# Substitutions at an antibody interface with the P-Rex1 DEP domain

The target is the DEP domain of mouse phosphatidylinositol 3,4,5-trisphosphate-dependent Rac exchanger 1 protein (P-Rex1).

Target sequence: MSKKVNLIKDRRRKLSTVPKCFLGNEFVAWLLEIGEISKTEEGVNLGQALLENGIIHHVSDKHQFKNEQVMYRFRY

Starting antibody Fv, numbered sequentially along each chain: VH: QVQLVQSGAEVKKPGASVKVSCKAFGYNFTLGVIHWVRQAPGQGLEWVGWILILLGEQRYAQKFQGRVTMTRDTSISTAYMELSRLRSDDTAVYYCARFPTSLESDSPSWGQGTMVTVSS VL: DIQMTQSPSSVSASVGDRVTIACQASQYIYDRLNWYQQRPGKAPQLLIYKASTLQSGVPSRFSGSGSGTDFTLTINSLQPEDFATYYCQQSYEGSMTFGGGTKLEIK

Computed backbone of the complex, before any changes:
């Protein structure tokens, strides 16, 4: 739970701040670090599930979770 | 294969609480989302809420806010929904559900449903 | 919350008919719309996700269309097993707000 706070933060993208977001590659790395996954594919699958269930959004409204420096955010 | 097995039917009096369980098989439960959906007899489907298992975070439909609590126990791959201050219009079949992603080969899975009857 | 309005509430049809069912969202939801089939006494089953993509194993006589706020489920050449209740459900927000359902009955 506490490690989630380090993942989720306000980020700058171009000339605007994207609130309460995280990067796809950081999400997958965090899951590996806390031992919940052993392969990056598992992290990508979880991220995709969160997108498809409307729990997170791609900050540019794209529909694919990637293990890359791509921004996502939880709905608030 | 993916399977969700729910606890048995319950008969409750108005004012009581009910806790329905949903045990998951065949996938990594911790890395999933469980939705709860109910259906009153002869009526449509009504979303109650979801729980993100990994983080233990939930979102409830506004109608149930303050009366529903969703929890999980990852050690036994089980999700729970507790509904309090029951009234007769809470009589329904309660389902837990897990939807695979477009990246998974699994079929969508619903639990078998738990009938909750609230009568005086 | 996003409200889903589904019409008609019921329809009577014969085997071989074409049926269309409409679903309207209270706000723009892009293509984030699912369709479910529910047979009596059974849990719902996903037919279509992202407005138009058939779930694996679903017969090609089912099709979905629409985007934004207006969506349609079409069943071509009805079969006896298609007499059931159909629900739309928005998947844009994490809530699973359902339409009121359309009961498809044998004429």

Every structure and outcome described here reflects a computed view of the interface rather than a laboratory measurement.

## The heavy-chain loops and the target helices

The first variant changes heavy-chain Trp50 to Val and Leu55 to Tyr, and predicted binding is flat. In the starting design, Trp50 rests against target Ile55, and Leu55 against target Trp30. The variant cannot be placed reliably on the target, so the contacts offer no explanation. The starting sequence remains the working design.

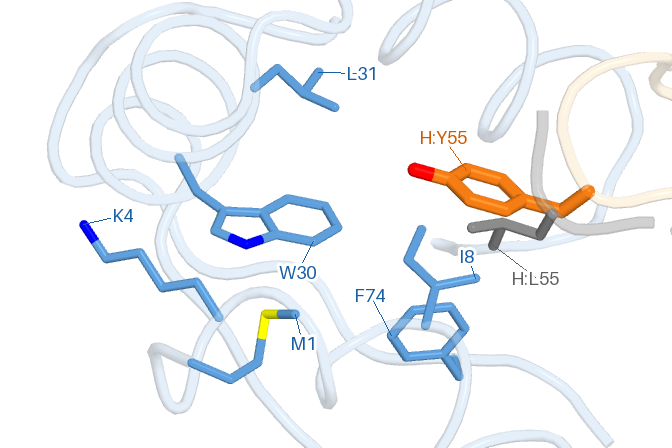
Heavy-chain Leu55 to Tyr, with the old side chain in gray, the new one in orange, and target residues including Ile8, Trp30 and Leu31 in blue. Only one of the repeated predictions is pictured each time, with dashes for its possible hydrogen bonds; the discussion ignores those that don't recur across predictions.

Given heavy-chain Val33 to Ile, predicted binding stays level. Valine touches target Ile55, whereas isoleucine, one carbon larger, also reaches Ala49, Leu50 and Asn53. Elsewhere, heavy-chain Glu57 gains a salt bridge to target Arg12 and a hydrogen bond to target Tyr76. The broader contact brings no clear advantage, and valine is retained.

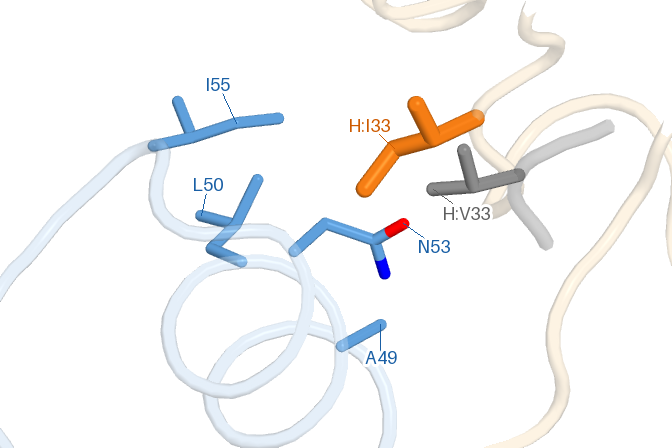
Heavy-chain Val33 to Ile, beside target Ala49, Leu50, Asn53 and Ile55.

Should heavy-chain Trp50 to Ile and Thr101 to Leu be made together, recognition of the target is expected to deteriorate. Trp50 originally meets target Ile55, and Thr101 lies against target Gln48 and Ala49; the new contacts are too uncertain to describe. Losing the aromatic ring or crowding the helix with leucine could contribute, although the earlier variant lacking Trp50 holds level. Neither substitution is kept.

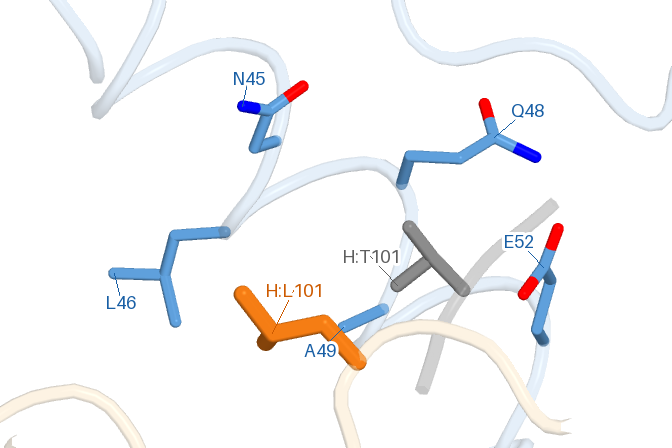
Heavy-chain Thr101 to Leu, with target Asn45, Gln48, Ala49 and Glu52.

For heavy-chain Leu31 to Tyr with Leu103 to Ser, the prediction is enhanced binding. Leu31 only grazes target Ile37 and Leu46, while tyrosine lies against Glu42, Asn45 and Leu46 and hydrogen-bonds to Glu42. Heavy-chain Leu52 and Leu54 also gain contact with target Leu46. In exchange, Ser103 gives up leucine's contact with target Gln48, and light-chain Gly94 loses its backbone hydrogen bond to target Gly54. A ring tipped with a hydroxyl plausibly suits this partly hydrophobic, partly acidic surface, but the effects of the two substitutions are not separated. Both enter the working design.

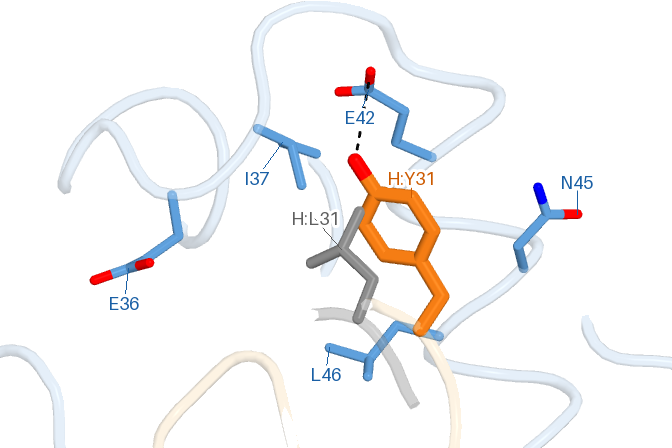
Heavy-chain Leu31 to Tyr, with target Ile37, Glu42, Asn45 and Leu46.

With heavy-chain Tyr31 to Val and Leu55 to Gln, predicted binding is sharply down. In the working design, Tyr31 engages the target helix around Glu42, and Leu55 contacts target Leu15, Trp30 and Glu36. No dependable arrangement emerges for the variant. Valine may be too short to replace tyrosine, and glutamine too polar for a largely hydrophobic site. The pair is discarded.

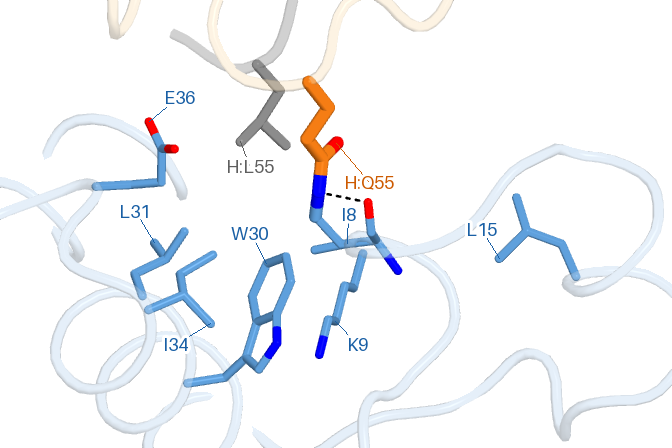
Heavy-chain Leu55 to Gln, with target Leu15, Trp30, Ile34 and Glu36.

Given heavy-chain Leu52 to Tyr alone, modelled binding drops steeply. Leucine sits among target Leu15, Leu46 and Leu50, an aliphatic cluster that matches its own chemistry. The variant's placement is uncertain, but a reasonable inference is that this cluster cannot accommodate a larger, rigid ring with a polar tip. Leu52 stays.

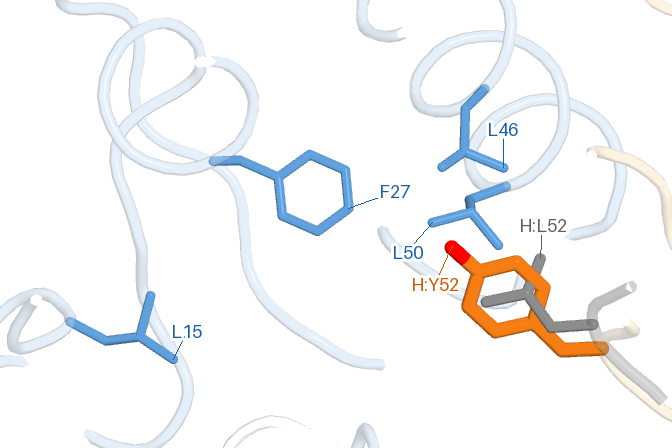
Heavy-chain Leu52 to Tyr, with target Leu15, Phe27, Leu46 and Leu50.

## Around target Glu52 to Ile55

Should heavy-chain Val33 to Ile accompany light-chain Gly94 to Ser, recognition is expected to continue essentially unaltered. Ile33 extends valine's contact with target Asn53 to Ala49, Leu50 and Ile55. Ser94 restores the backbone hydrogen bond to target Gly54 and touches Ile55. However, heavy-chain Tyr31 loses its hydrogen bond, and heavy-chain Leu52 and Leu54 leave target Leu46. These gains and losses may cancel, and the working design is unchanged.

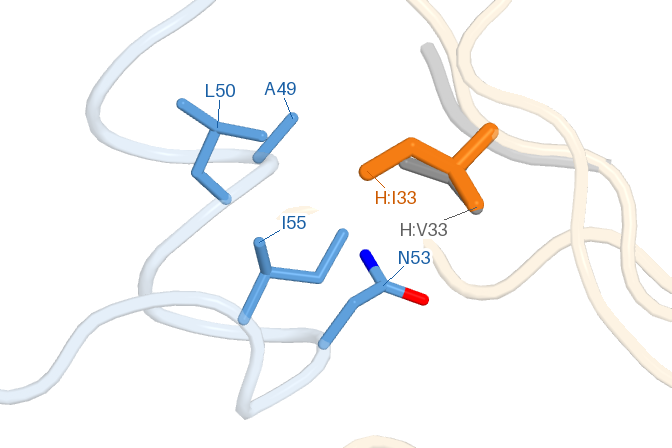
Heavy-chain Val33 to Ile, shown with target Ala49, Leu50, Asn53 and Ile55.

For heavy-chain Pro100 to Asn, the prediction is stronger binding. Both residues make only marginal contact with target Glu52, so direct contacts do not explain the gain. Elsewhere, light-chain Gly94 recovers its backbone hydrogen bond to target Gly54. Because proline restricts the backbone, its removal may let the third heavy-chain loop and its neighbours settle more favorably. Asn100 is carried forward.

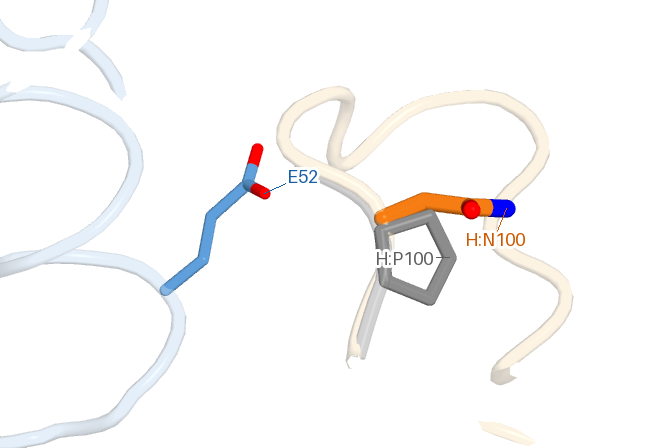
Heavy-chain Pro100 to Asn, near target Glu52.

With heavy-chain Thr101 to Ser, computed binding is flat. Threonine here just brushes target Glu52, whereas serine meets Asn45. Heavy-chain Tyr31 gains a hydrogen bond to the backbone of target Glu36, but heavy-chain Leu52 and Leu54 lose contact with target Leu46. Threonine's methyl group appears dispensable in this setting, although the working design keeps it.

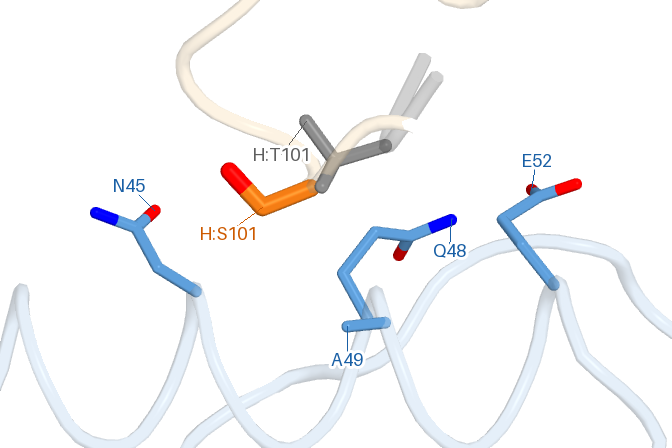
Heavy-chain Thr101 to Ser, with target Asn45, Gln48, Ala49 and Glu52.

## The surfaces at target Leu46 and Asp61

Given heavy-chain Leu54 to Pro and light-chain Tyr30 to Arg, predicted binding stays level. Proline keeps leucine's contact with target Leu46 but loses Glu36. Where tyrosine simply leans on target Asp61, arginine adds a salt bridge, a hydrogen bond to that residue's backbone and another to target His63. Light-chain Arg32 meanwhile loses its own bridge to Asp61. The pair, which could conceal opposing effects, is not adopted.

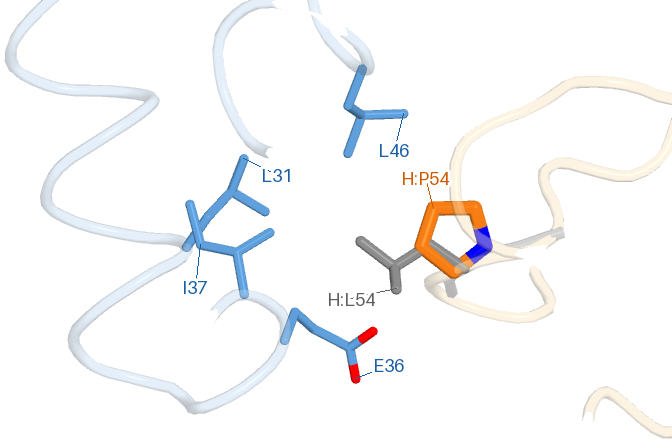
Heavy-chain Leu54 to Pro, with target Leu31, Glu36, Ile37 and Leu46.

Should heavy-chain Leu54 to Pro be made alone, recognition is predicted to deteriorate. Proline touches target Glu36 and Leu46, as leucine does, but contacts lapse between heavy-chain Leu52 and target Leu46, light-chain Arg32 and target Asp61, and light-chain Tyr92 and target Arg75. New heavy-chain hydrogen bonds to target Gln48 and Glu52 apparently do not compensate. Proline may distort its loop, and comparison with the preceding variant suggests that light-chain Arg30 offsets the cost. Leu54 is retained.

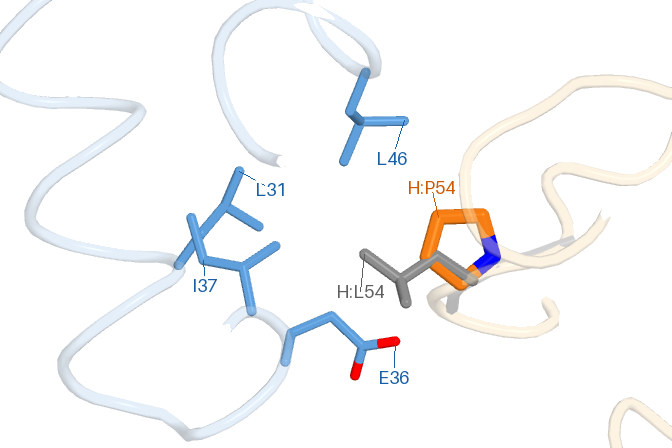
Heavy-chain Leu54 to Pro, beside target Leu31, Glu36, Ile37 and Leu46.

For light-chain Arg32 to Thr, the prediction is little effect on binding. Arginine forms a salt bridge with target Asp61 and lies against His63, while threonine scarcely reaches target Arg75. Light-chain Tyr92 also loses its hold on target His57, and heavy-chain Phe99 gains contact with target Glu52. This salt bridge therefore seems expendable, though Arg32 stays in the working design.

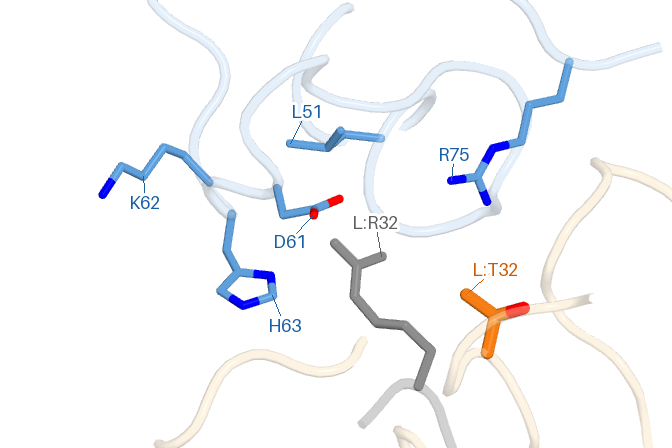
Light-chain Arg32 to Thr, with target Asp61, His63 and Arg75.

## The first heavy-chain loop and the light-chain loops

With heavy-chain Tyr31 to Leu and Thr101 to Ser, predicted binding is far down. Beforehand, Tyr31 rests on target Glu42 and Thr101 skims target Glu52; afterwards, no reliable placement is found. Since Ser101 alone is tolerated in the same working design, loss of tyrosine is the likelier cause, although the substitutions may interact. Both are rejected.

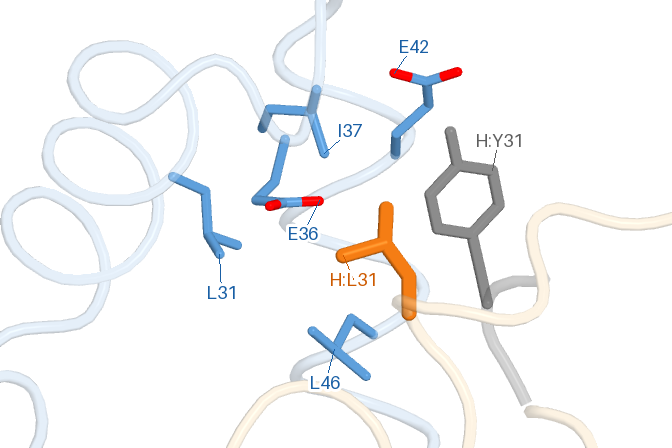
Heavy-chain Tyr31 to Leu, with target Glu36, Ile37, Glu42 and Leu46.

Given light-chain Gly94 to Ala, modelled binding holds steady. The backbone hydrogen bond to target Gly54 persists and alanine adds contact with target Ile55, while light-chain Arg32 loses its salt bridge. A bond between backbones requires no particular side chain, which may explain why small replacements are tolerated. Gly94 is kept.

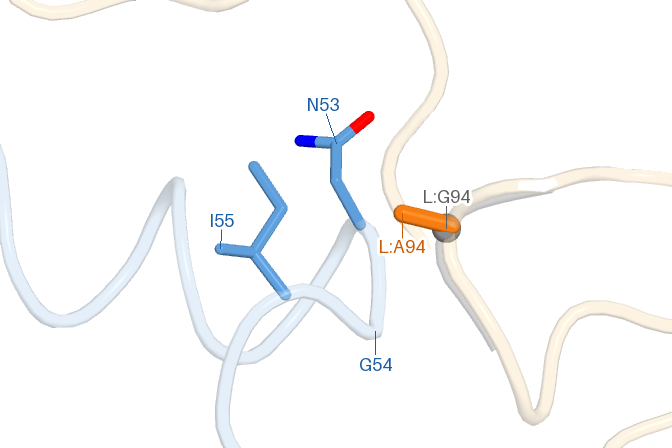
Light-chain Gly94 to Ala, with target Asn53, Gly54 and Ile55.

Should heavy-chain Val33 to Ile be made in the present working design, recognition is expected to remain much the same. Isoleucine adds target Ala49 and Leu50 to valine's contacts with Asn53 and Ile55. However, heavy-chain Leu52 and Leu54 lose target Leu46, and heavy-chain Leu55 loses target Trp30. Packing appears to be redistributed rather than improved, and the variant is set aside.

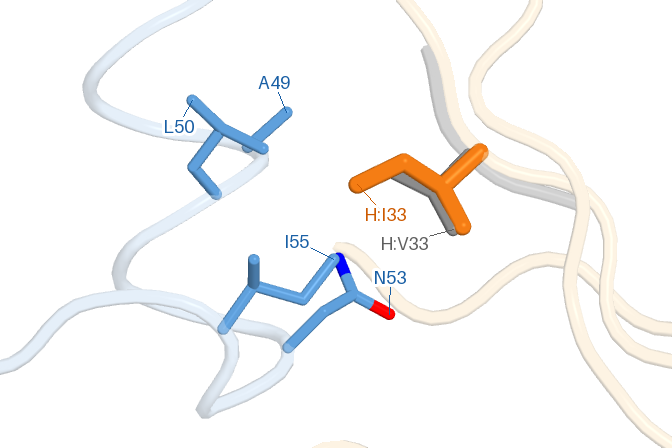
Heavy-chain Val33 to Ile, near target Ala49, Leu50, Asn53 and Ile55.

For heavy-chain Val33 to Ile with light-chain Tyr30 to Arg, the prediction is enhanced binding. Ile33 again spans target Ala49, Leu50, Asn53 and Ile55, this time without the heavy-chain leucines losing contacts. Arg30 preserves tyrosine's contact with target Asp61, hydrogen-bonds to its backbone and takes over the salt bridge from light-chain Arg32. Because Ile33 alone is neutral, the gain appears to need Arg30, whose long, positively charged side chain complements the aspartate. Whether Arg30 would suffice alone is untested. Both substitutions are kept.

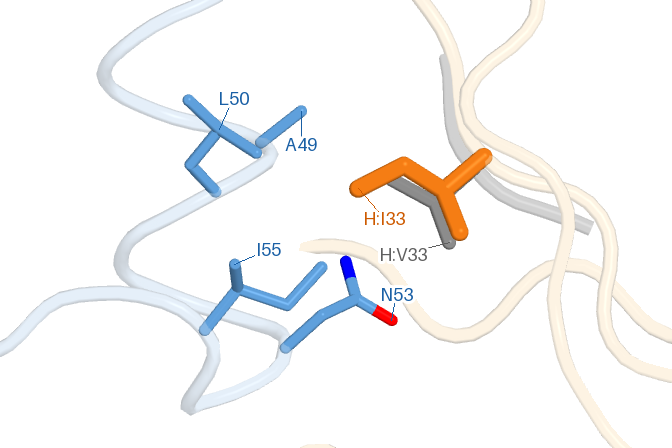
Heavy-chain Val33 to Ile, with target Ala49, Leu50, Asn53 and Ile55.

## The assembled interface

This last variant is the best overall, carrying heavy-chain Tyr31, Ile33, Asn100 and Ser103 with light-chain Arg30. Its predicted binding is far better than that of the starting design, and its interface is modelled with moderate confidence.

Final sequence: VH: QVQLVQSGAEVKKPGASVKVSCKAFGYNFTYGIIHWVRQAPGQGLEWVGWILILLGEQRYAQKFQGRVTMTRDTSISTAYMELSRLRSDDTAVYYCARFNTSSESDSPSWGQGTMVTVSS VL: DIQMTQSPSSVSASVGDRVTIACQASQYIRDRLNWYQQRPGKAPQLLIYKASTLQSGVPSRFSGSGSGTDFTLTINSLQPEDFATYYCQQSYEGSMTFGGGTKLEIK

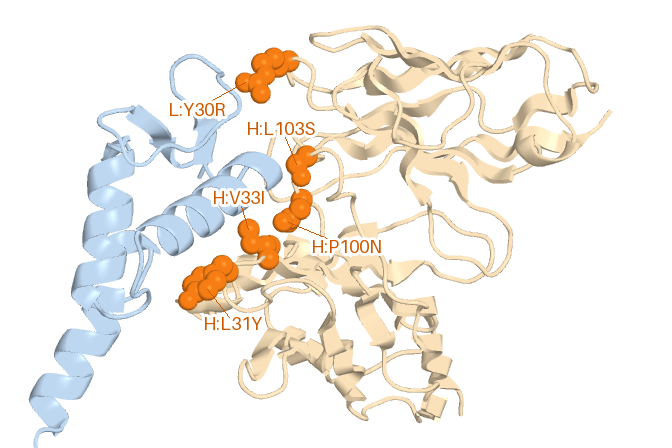
The whole final complex, with the target in pale blue, the binder in pale orange and the side chains that differ from the start as orange spheres.

The predictions favor a hydrophobic centre supplied by the heavy chain. Its Leu52, Leu54 and Leu55 cover target Leu15, Trp30, Leu46 and Leu50, while its Trp50 and a branched aliphatic residue at position 33 meet target Ile55. Tyrosine is favored at heavy-chain position 31, probably for the reach of its ring towards target Ile37 and Glu42, since its hydrogen bond does not persist. Asparagine is preferred to proline at heavy-chain position 100, apparently for indirect reasons.

Around this centre, the favored design offers complementary polar groups. Heavy-chain His35 hydrogen-bonds to target Asn53, and the backbones of heavy-chain Thr101 and light-chain Tyr92 bond to target Glu52 and His57, respectively. Light-chain Arg30 pairs with target Asp61, and light-chain Glu93 with target Arg75. Small replacements are tolerated at light-chain positions 32 and 94, as is serine alone at heavy-chain position 101.

On the heavy chain, the predictions disfavor tyrosine at position 52, proline at 54 and the combination of Ile50 with Leu101. They also disfavor both pairs that exchange Tyr31 for a smaller aliphatic residue, one of which places a polar glutamine at position 55.